Target: a bacterial protein containing a putative pyridoxamine 5'-phosphate oxidase domain.

Target sequence: MSQRGFFAALPLSTLLATPSAAAAWTPHAYAGANTIELRTVAAGEGEHWFPVWVVVIDDQVYVRLGPRAAGRIEKNQAAPYVGVRILGQQFERVRAEPAPDYTEPVAKAMAAKYWSDLIVHHFSHPLTLRLVPEPGGDTLHH

Starting minibinder: MRVRLEYLRGDLYRMELEYDGVVHVFELNIGENDNGSIKDEAQKNELQSLMQEFKRLNPKAGTLLAAVMEEFLNRVDRGEIKSMEAEIPLN

Co-folded model of the target and the binder:
Amino acid sequence: MSQRGFFAALPLSTLLATPSAAAAWTPHAYAGANTIELRTVAAGEGEHWFPVWVVVIDDQVYVRLGPRAAGRIEKNQAAPYVGVRILGQQFERVRAEPAPDYTEPVAKAMAAKYWSDLIVHHFSHPLTLRLVPEPGGDTLHH
Amino acid sequence: MRVRLEYLRGDLYRMELEYDGVVHVFELNIGENDNGSIKDEAQKNELQSLMQEFKRLNPKAGTLLAAVMEEFLNRVDRGEIKSMEAEIPLN
Repeated sequence: MSQRGFFAALPLSTLLATPSAAAAWTPHAYAGANTIELRTVAAGEGEHWFPVWVVVIDDQVYVRLGPRAAGRIEKNQAAPYVGVRILGQQFERVRAEPAPDYTEPVAKAMAAKYWSDLIVHHFSHPLTLRLVPEPGGDTLHH
Repeated sequence: MRVRLEYLRGDLYRMELEYDGVVHVFELNIGENDNGSIKDEAQKNELQSLMQEFKRLNPKAGTLLAAVMEEFLNRVDRGEIKSMEAEIPLN
């Protein structure tokens, strides 16, 4: 009468991205990625994935956001974390750290990487983010 | 050069560039982060060649085109227009 739960034996396969040496965040490999996706969670909307360009500078991963995407980061209920899809991998807890001191270096890197940036760099980009995976699931500390 | 921009649906847009008596047509996918792409490789190559030529003729042509596109996208996002035309001098 009252037993409604089945084990969601779902998907430890969704945990295949559980940190191991093979699943580690690998910025060098990401320099060649074309577009990646960020996930935010907003009231009334739920989860939403949107595509962004990506650059790698000094082994750190950066994205540059226009006004609509910056607004999604501001409203993100999972802040400071976003989901990231990159090169067929999905990471669930990536810190989206504001990096305003990298606005110009990121803009230069975007111009070098993306041919359409000769137009796009003139658009408004109020937010530059460094993407840093959350170490709580992947690093052993004492 | 004359540019005509049109919102079609979703993330899909059309850009027409009239240059040297020829109208060039591009279908653009422009997402929420304003990152544009073109799926048709021939259109992509054609636009790249045109932008190089425009830059040679007027170093500010890319800036002027981007300003028109940003104004258009903002007005489309606000529901004010679905198309826009402008002229960009190439000297």

Every structure and binding outcome here comes from computed predictions, not from measurement.

## Position 63

In the binder's second helix, Thr63 hydrogen-bonds to the target's His122. What is the net effect on binding of swapping threonine 63 to proline?

Prediction: A net gain, and this variant becomes the current lead. Pro63 rests against His122 without the hydrogen bond, which suggests that nonpolar contact with the histidine ring serves well here.

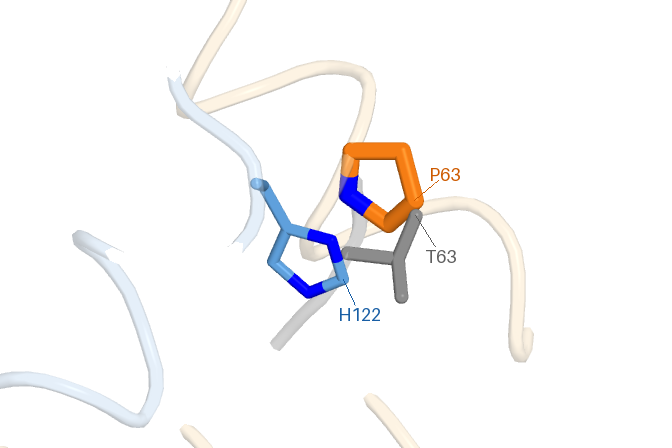
Threonine 63 to proline, with the old side chain in gray, the new one in orange and the target's His122 in blue. The close-ups each come from a single predicted structure, whose polar contacts are dashed; the text counts only contacts that most of the models share.

## Position 69

Met69, in the same binder helix, lies against the target's Phe123. Is methionine 69 to leucine positive, negative or null for affinity?

Prediction: Strongly negative, most likely. Leu69 still meets Phe123, but the binder's Leu47 and Asp77 stop packing against target Ile119 and Arg68, respectively. A branched side chain may fit less easily than flexible methionine.

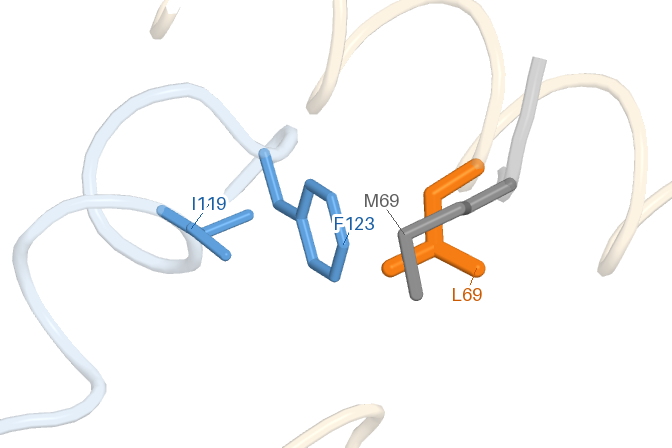
Methionine 69 to leucine, beside target Ile119 and Phe123.

## Position 35

On the binder's fourth strand, Asn35 touches the target's Trp53 and hydrogen-bonds to its backbone. Does asparagine 35 to histidine make a stronger binder?

Prediction: No, a far weaker one, with no reliable placement on the target. The larger ring probably cannot reproduce the amide's bond to the backbone.

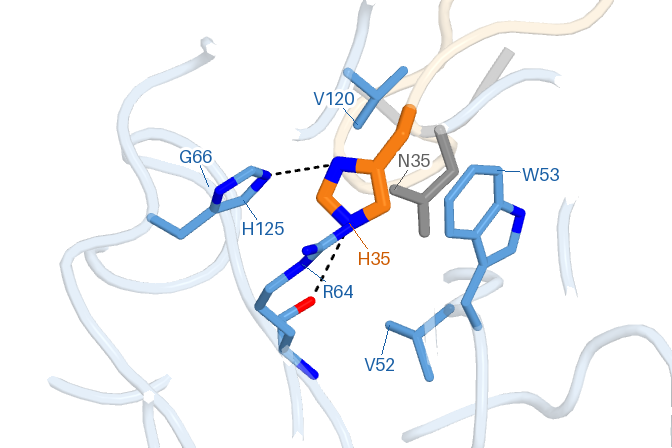
Asparagine 35 to histidine, among target residues including Val52, Trp53 and Arg64.

## Position 47

Leu47, in the binder's first helix, contacts the target's Ile119. Is leucine 47 to proline deleterious to binding?

Prediction: Yes, severely. Pro47 makes no lasting contact, and the binder shifts. Its Met15, Phe26 and Gln43 pick up target Ile119, Trp115 and Lys113, respectively, while its Asn33 lets go of target Val52, Arg64 and Leu65. Proline probably distorts the helix at this point.

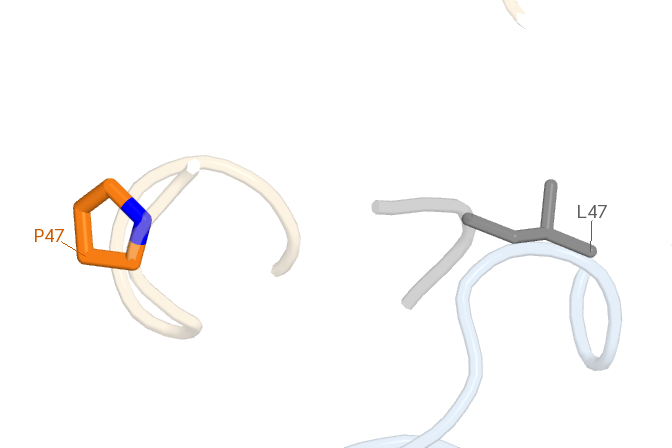
Leucine 47 to proline, with the old binder laid onto the new pose and no target residue near enough to draw.

## Positions 34 and 35

On the binder's fourth strand, Asp34 forms a salt bridge with target Arg68 and touches Phe123, while Asn35 bonds to the backbone of target Trp53. What is the net effect of aspartate 34 to asparagine together with asparagine 35 to methionine?

Prediction: A large net loss in binding, leaving no dependable pose. One swap removes a charge and the other a hydrogen-bonding amide, so either or both could be responsible.

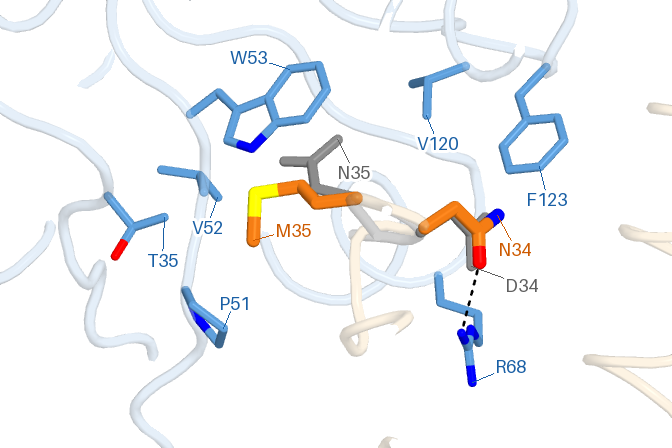
Aspartate 34 to asparagine and asparagine 35 to methionine, near target Trp53, Arg68 and Phe123.

## Position 33

From a binder loop, Asn33 nestles against target Val52, Leu65 and Ala69 and hydrogen-bonds to the backbone of Arg64 and Gly66. How does asparagine 33 to aspartate rate for affinity: positive, negative or null?

Prediction: Negative, most likely. Asp33 touches only target Pro51 and Val52, and the backbone bonds are gone. The site seems to need a compact, neutral amide, which can donate hydrogen bonds where a carboxylate cannot.

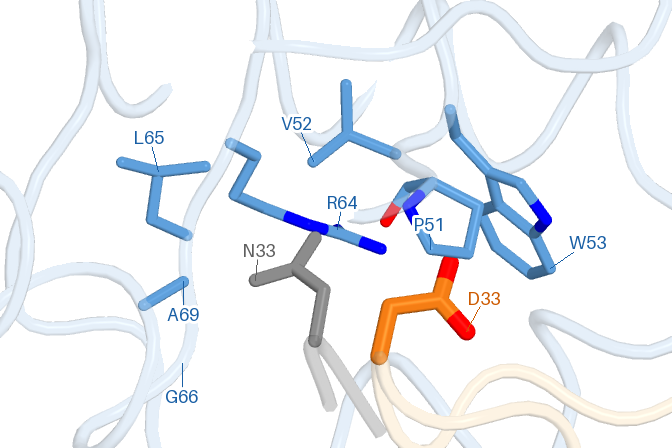
Asparagine 33 to aspartate, with target Pro51, Val52, Arg64 and Gly66 among its neighbors.

## Position 33 again

The current lead keeps Asn33 and its bonds to the target backbone. Does asparagine 33 to arginine give a stronger binder?

Prediction: No, a much weaker one, with no convincing bound arrangement. Arginine can donate hydrogen bonds, but a long, charged side chain probably cannot settle where the small amide does.

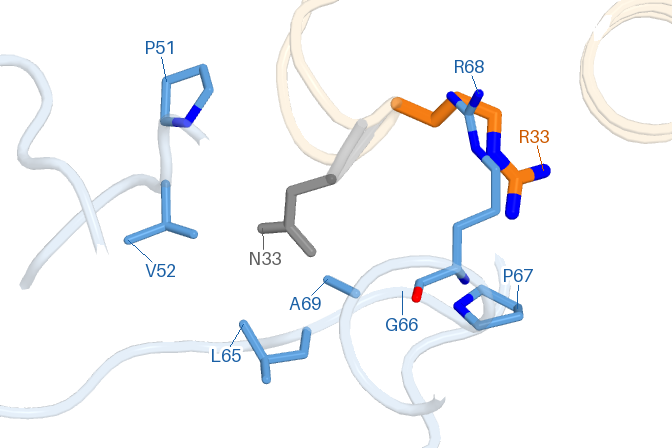
Asparagine 33 to arginine, laid onto the earlier design's pose near target Val52, Leu65, Gly66 and Arg68.

## Position 38

Ile38, in a binder loop, leans on the target's Trp115. Does isoleucine 38 to methionine harm binding?

Prediction: Yes, greatly, and the binder's placement becomes uncertain. Both residues are nonpolar, so the stiffer, branched shape of isoleucine may matter, though the contacts do not explain so large a loss.

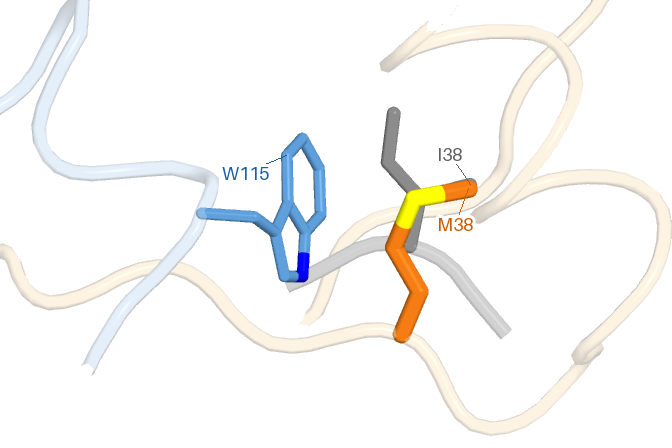
Isoleucine 38 to methionine, beside target Trp115.

## Position 44

Lys44, in the binder's first helix, also lies against target Trp115. What is the net effect on binding of lysine 44 to isoleucine?

Prediction: Essentially none, and the current lead keeps lysine. Ile44 holds the Trp115 contact, while the binder's Leu47 loses target Ile119. Lysine's hydrocarbon stretch may count for more here than its charge.

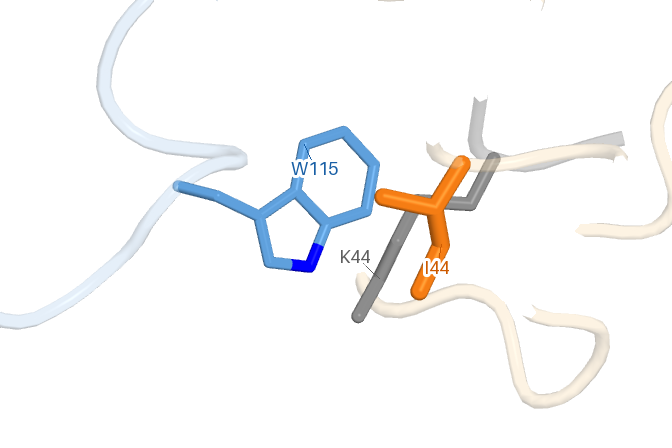
Lysine 44 to isoleucine, next to target Trp115.

## Position 32

The binder's loop residue Glu32 hydrogen-bonds to target His48, touches Phe50, forms a salt bridge with Arg72 and bonds through its own backbone to Arg68. Is glutamate 32 to histidine positive, negative or null for affinity?

Prediction: Most likely very negative. No trustworthy pose emerges. Histidine lacks the negative charge that pairs with Arg72, which plausibly undoes this polar network.

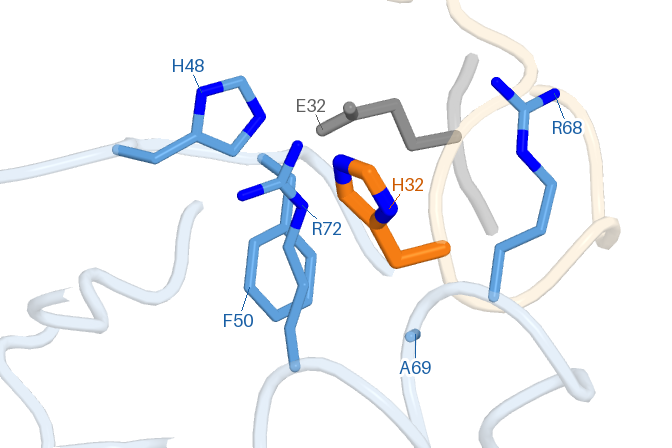
Glutamate 32 to histidine, facing target His48, Phe50, Arg68 and Arg72.

## Position 66

Ala66, in the binder's second helix, sits against target His122 and Phe123. Is the alanine 66 to lysine variant a stronger binder?

Prediction: No, it is far weaker and cannot be placed with confidence. Alanine probably lets the helix approach these rings closely, leaving little room for lysine.

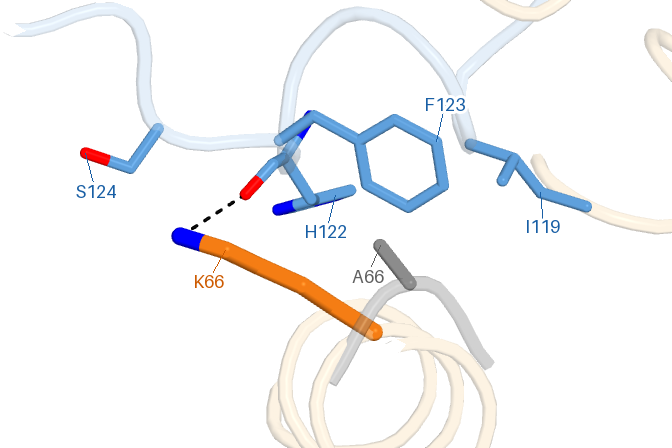
Alanine 66 to lysine, near target Ile119, His122, Phe123 and Ser124.

## Positions 51 and 52

In the binder's first helix, Met51 touches target Leu118 and Ile119, while Gln52 has no consistent partner. Is methionine 51 to leucine, combined with glutamine 52 to tyrosine, deleterious to binding?

Prediction: No, it is highly advantageous, and both swaps enter the current lead. Leu51 keeps methionine's partners, and Tyr52 reaches Leu118. Target Ile119 gains the binder's Leu65 and loses its Leu47. Fuller coverage of this nonpolar patch may explain the gain, but neither swap can be credited alone.

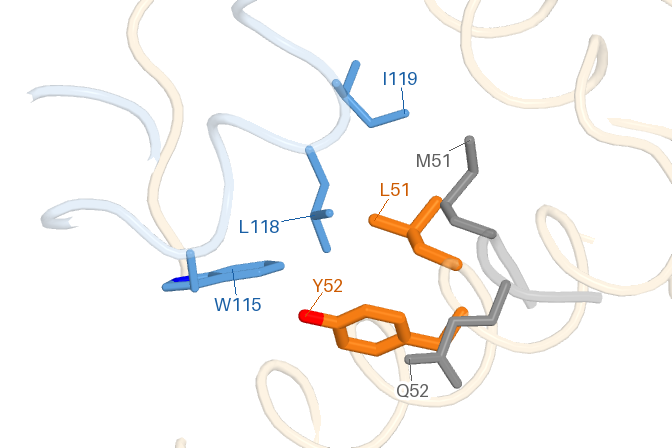
Methionine 51 to leucine and glutamine 52 to tyrosine, with target Trp115, Leu118 and Ile119.

## Position 69 again

The binder's Met69 still rests on target Phe123. What is the net effect of methionine 69 to tryptophan?

Prediction: A large net loss in binding. Trp69 touches Phe123, but the binder's Gly36 loses its backbone bond to target Ser116, and its Asp77 stops packing against target Arg68. As with leucine, contacts suffer elsewhere, suggesting that this spot needs a slim, flexible chain.

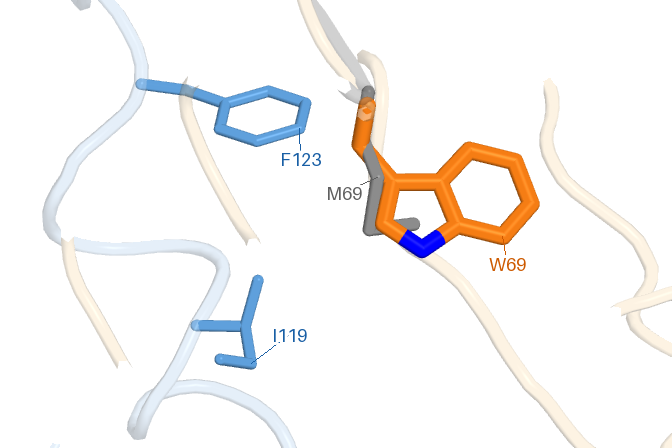
Methionine 69 to tryptophan, beside target Ile119 and Phe123.

## Position 70

Glu70, in the binder's second helix, contacts target Phe123 and hydrogen-bonds to the backbone of Ser124. Does glutamate 70 to lysine rate as positive, negative or null for affinity?

Prediction: Negative, most likely. Lys70 stays on Phe123 without the Ser124 bond, and the binder's Met69 loses Phe123. The likely cause is that lysine's side chain cannot accept a hydrogen bond from a backbone NH.

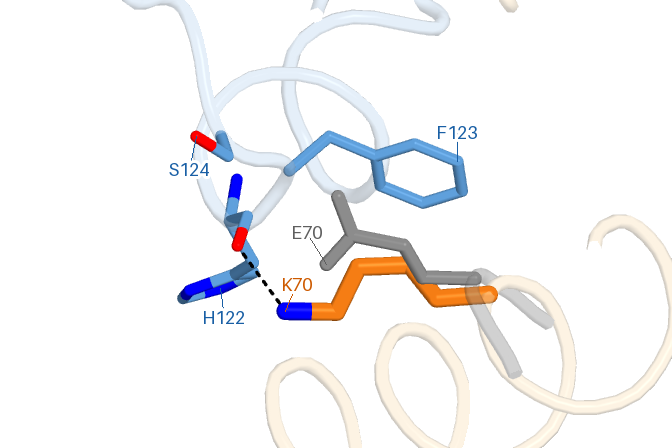
Glutamate 70 to lysine, alongside target His122, Phe123 and Ser124.

## Position 31

Gly31, on the binder's third strand, hydrogen-bonds through its backbone to target Arg68. Does glycine 31 to phenylalanine strengthen binding?

Prediction: No, it weakens it. Phe31 meets target Pro51, but the Arg68 bond disappears. Glycine may allow a backbone shape that a bulky residue disfavors.

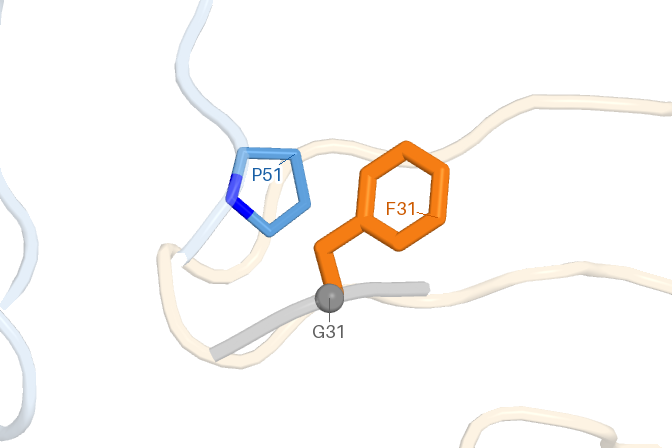
Glycine 31 to phenylalanine, next to target Pro51.

## Positions 36 and 44

The backbone of Gly36, on the binder's fourth strand, bonds to target Ser116, and the binder's Lys44 touches target Trp115. Is glycine 36 to asparagine, paired with lysine 44 to arginine, deleterious to binding?

Prediction: Yes, severely, with no credible pose remaining. A polar amide may suit the surroundings of position 36 poorly, or arginine may fit Trp115 badly. This variant cannot separate the two.

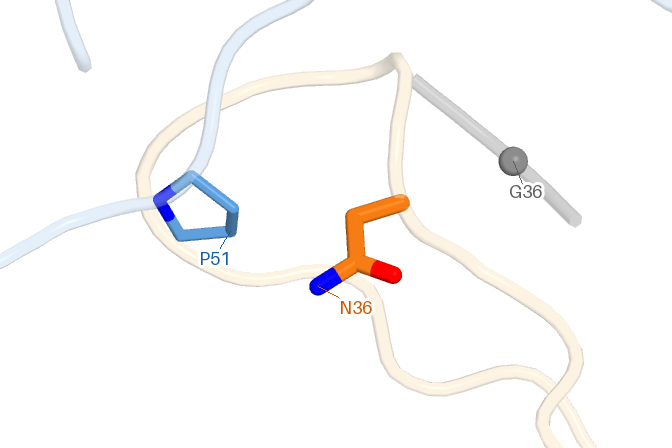
Glycine 36 to asparagine, shown with target Pro51.

## Position 36

The current lead retains Gly36 and its backbone bond to target Ser116. What is the net effect of glycine 36 to aspartate?

Prediction: A large net loss in binding. Asp36 hydrogen-bonds to Ser116, but the binder's Asp34 trades target Arg68 and Phe123 for Trp53, Val120 and a salt bridge with Arg64. The binder's Glu32 also loses its backbone bond to Arg68. The added charge seems to disturb the neighboring polar contacts.

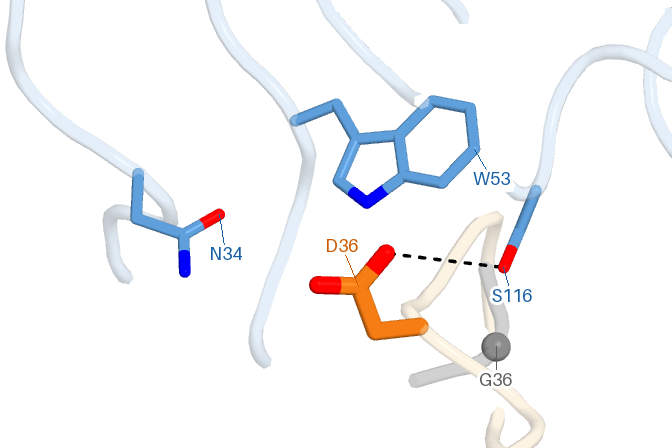
Glycine 36 to aspartate, near target Asn34, Trp53 and Ser116.

## Positions 32 and 52

The binder's Glu32 engages target His48, Phe50, Arg68 and Arg72, and its Tyr52 covers target Leu118. Is glutamate 32 to tryptophan, with tyrosine 52 to leucine, positive, negative or null for affinity?

Prediction: Strongly negative, most likely, with no well-defined complex. The histidine variant makes the loss of Glu32 a plausible cause, although the swap at 52 may contribute.

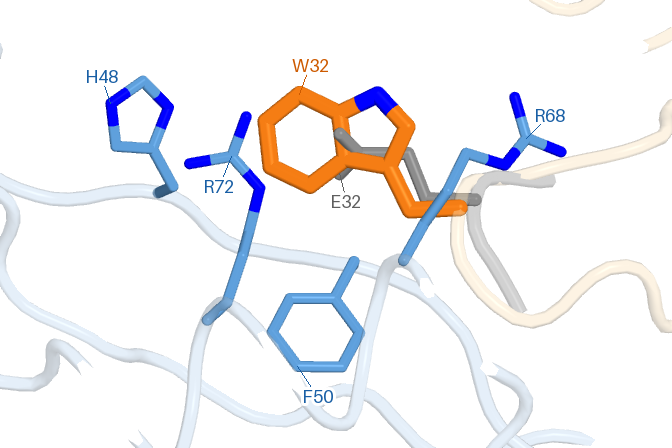
Glutamate 32 to tryptophan, facing target His48, Phe50, Arg68 and Arg72.

## Position 36 again

The binder's Gly36 offers target Ser116 a backbone bond and has no side chain. Is the glycine 36 to isoleucine variant a stronger binder?

Prediction: Yes, stronger, and it becomes the current lead. Ile36 keeps that bond and presses against target Ser116, Ile119, Val120 and Phe123. The binder's Met69 now touches Ile119, while its Leu65 no longer does. This largely nonpolar surface apparently rewards a hydrocarbon side chain, consistent with the poor showing of the aspartate and asparagine variants.

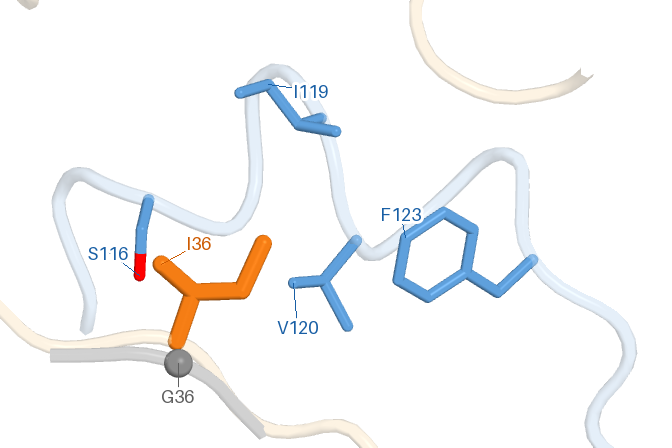
Glycine 36 to isoleucine, among target Ser116, Ile119, Val120 and Phe123.

## What this target wants

The best design overall carries threonine 63 to proline, methionine 51 to leucine, glutamine 52 to tyrosine and glycine 36 to isoleucine. It is predicted to bind far better than the start, with a confidently modelled interface.

Final minibinder: MRVRLEYLRGDLYRMELEYDGVVHVFELNIGENDNISIKDEAQKNELQSLLYEFKRLNPKAGPLLAAVMEEFLNRVDRGEIKSMEAEIPLN

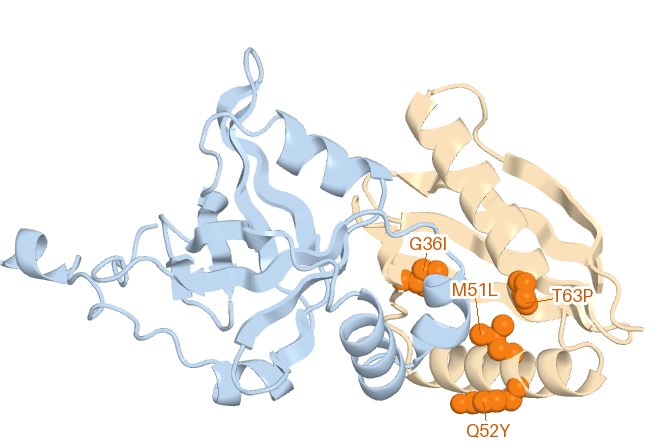
The final complex, with the target in pale blue, the binder in pale orange and side chains that differ from the start as orange spheres.

The predictions favor a precise polar segment on the binder. Glu32 supplies an acid for target His48 and Arg72, and Asn33 and Asn35 supply small amides for the target backbone. The binder's Asp34 and Asp77 pair with target Arg68, though neither is tested alone.

Along the target's stretch from Trp115 to Phe123, they favor closely fitted, mostly nonpolar binder residues: isoleucine at 36 and 38, leucine with tyrosine at 51 and 52, proline at 63, alanine at 66 and methionine at 69. Position 44 accepts lysine or isoleucine, and glutamate at 70 reaches the backbone of target Ser124.

They argue against replacing the binder's polar segment, adding bulk at 31 or 66, putting an acid at 36 or proline at 47, and reversing the charge at 70. Even the nonpolar swaps tried at 38 and 69 sharply lower predicted binding, so shape appears to matter as well as hydrophobicity.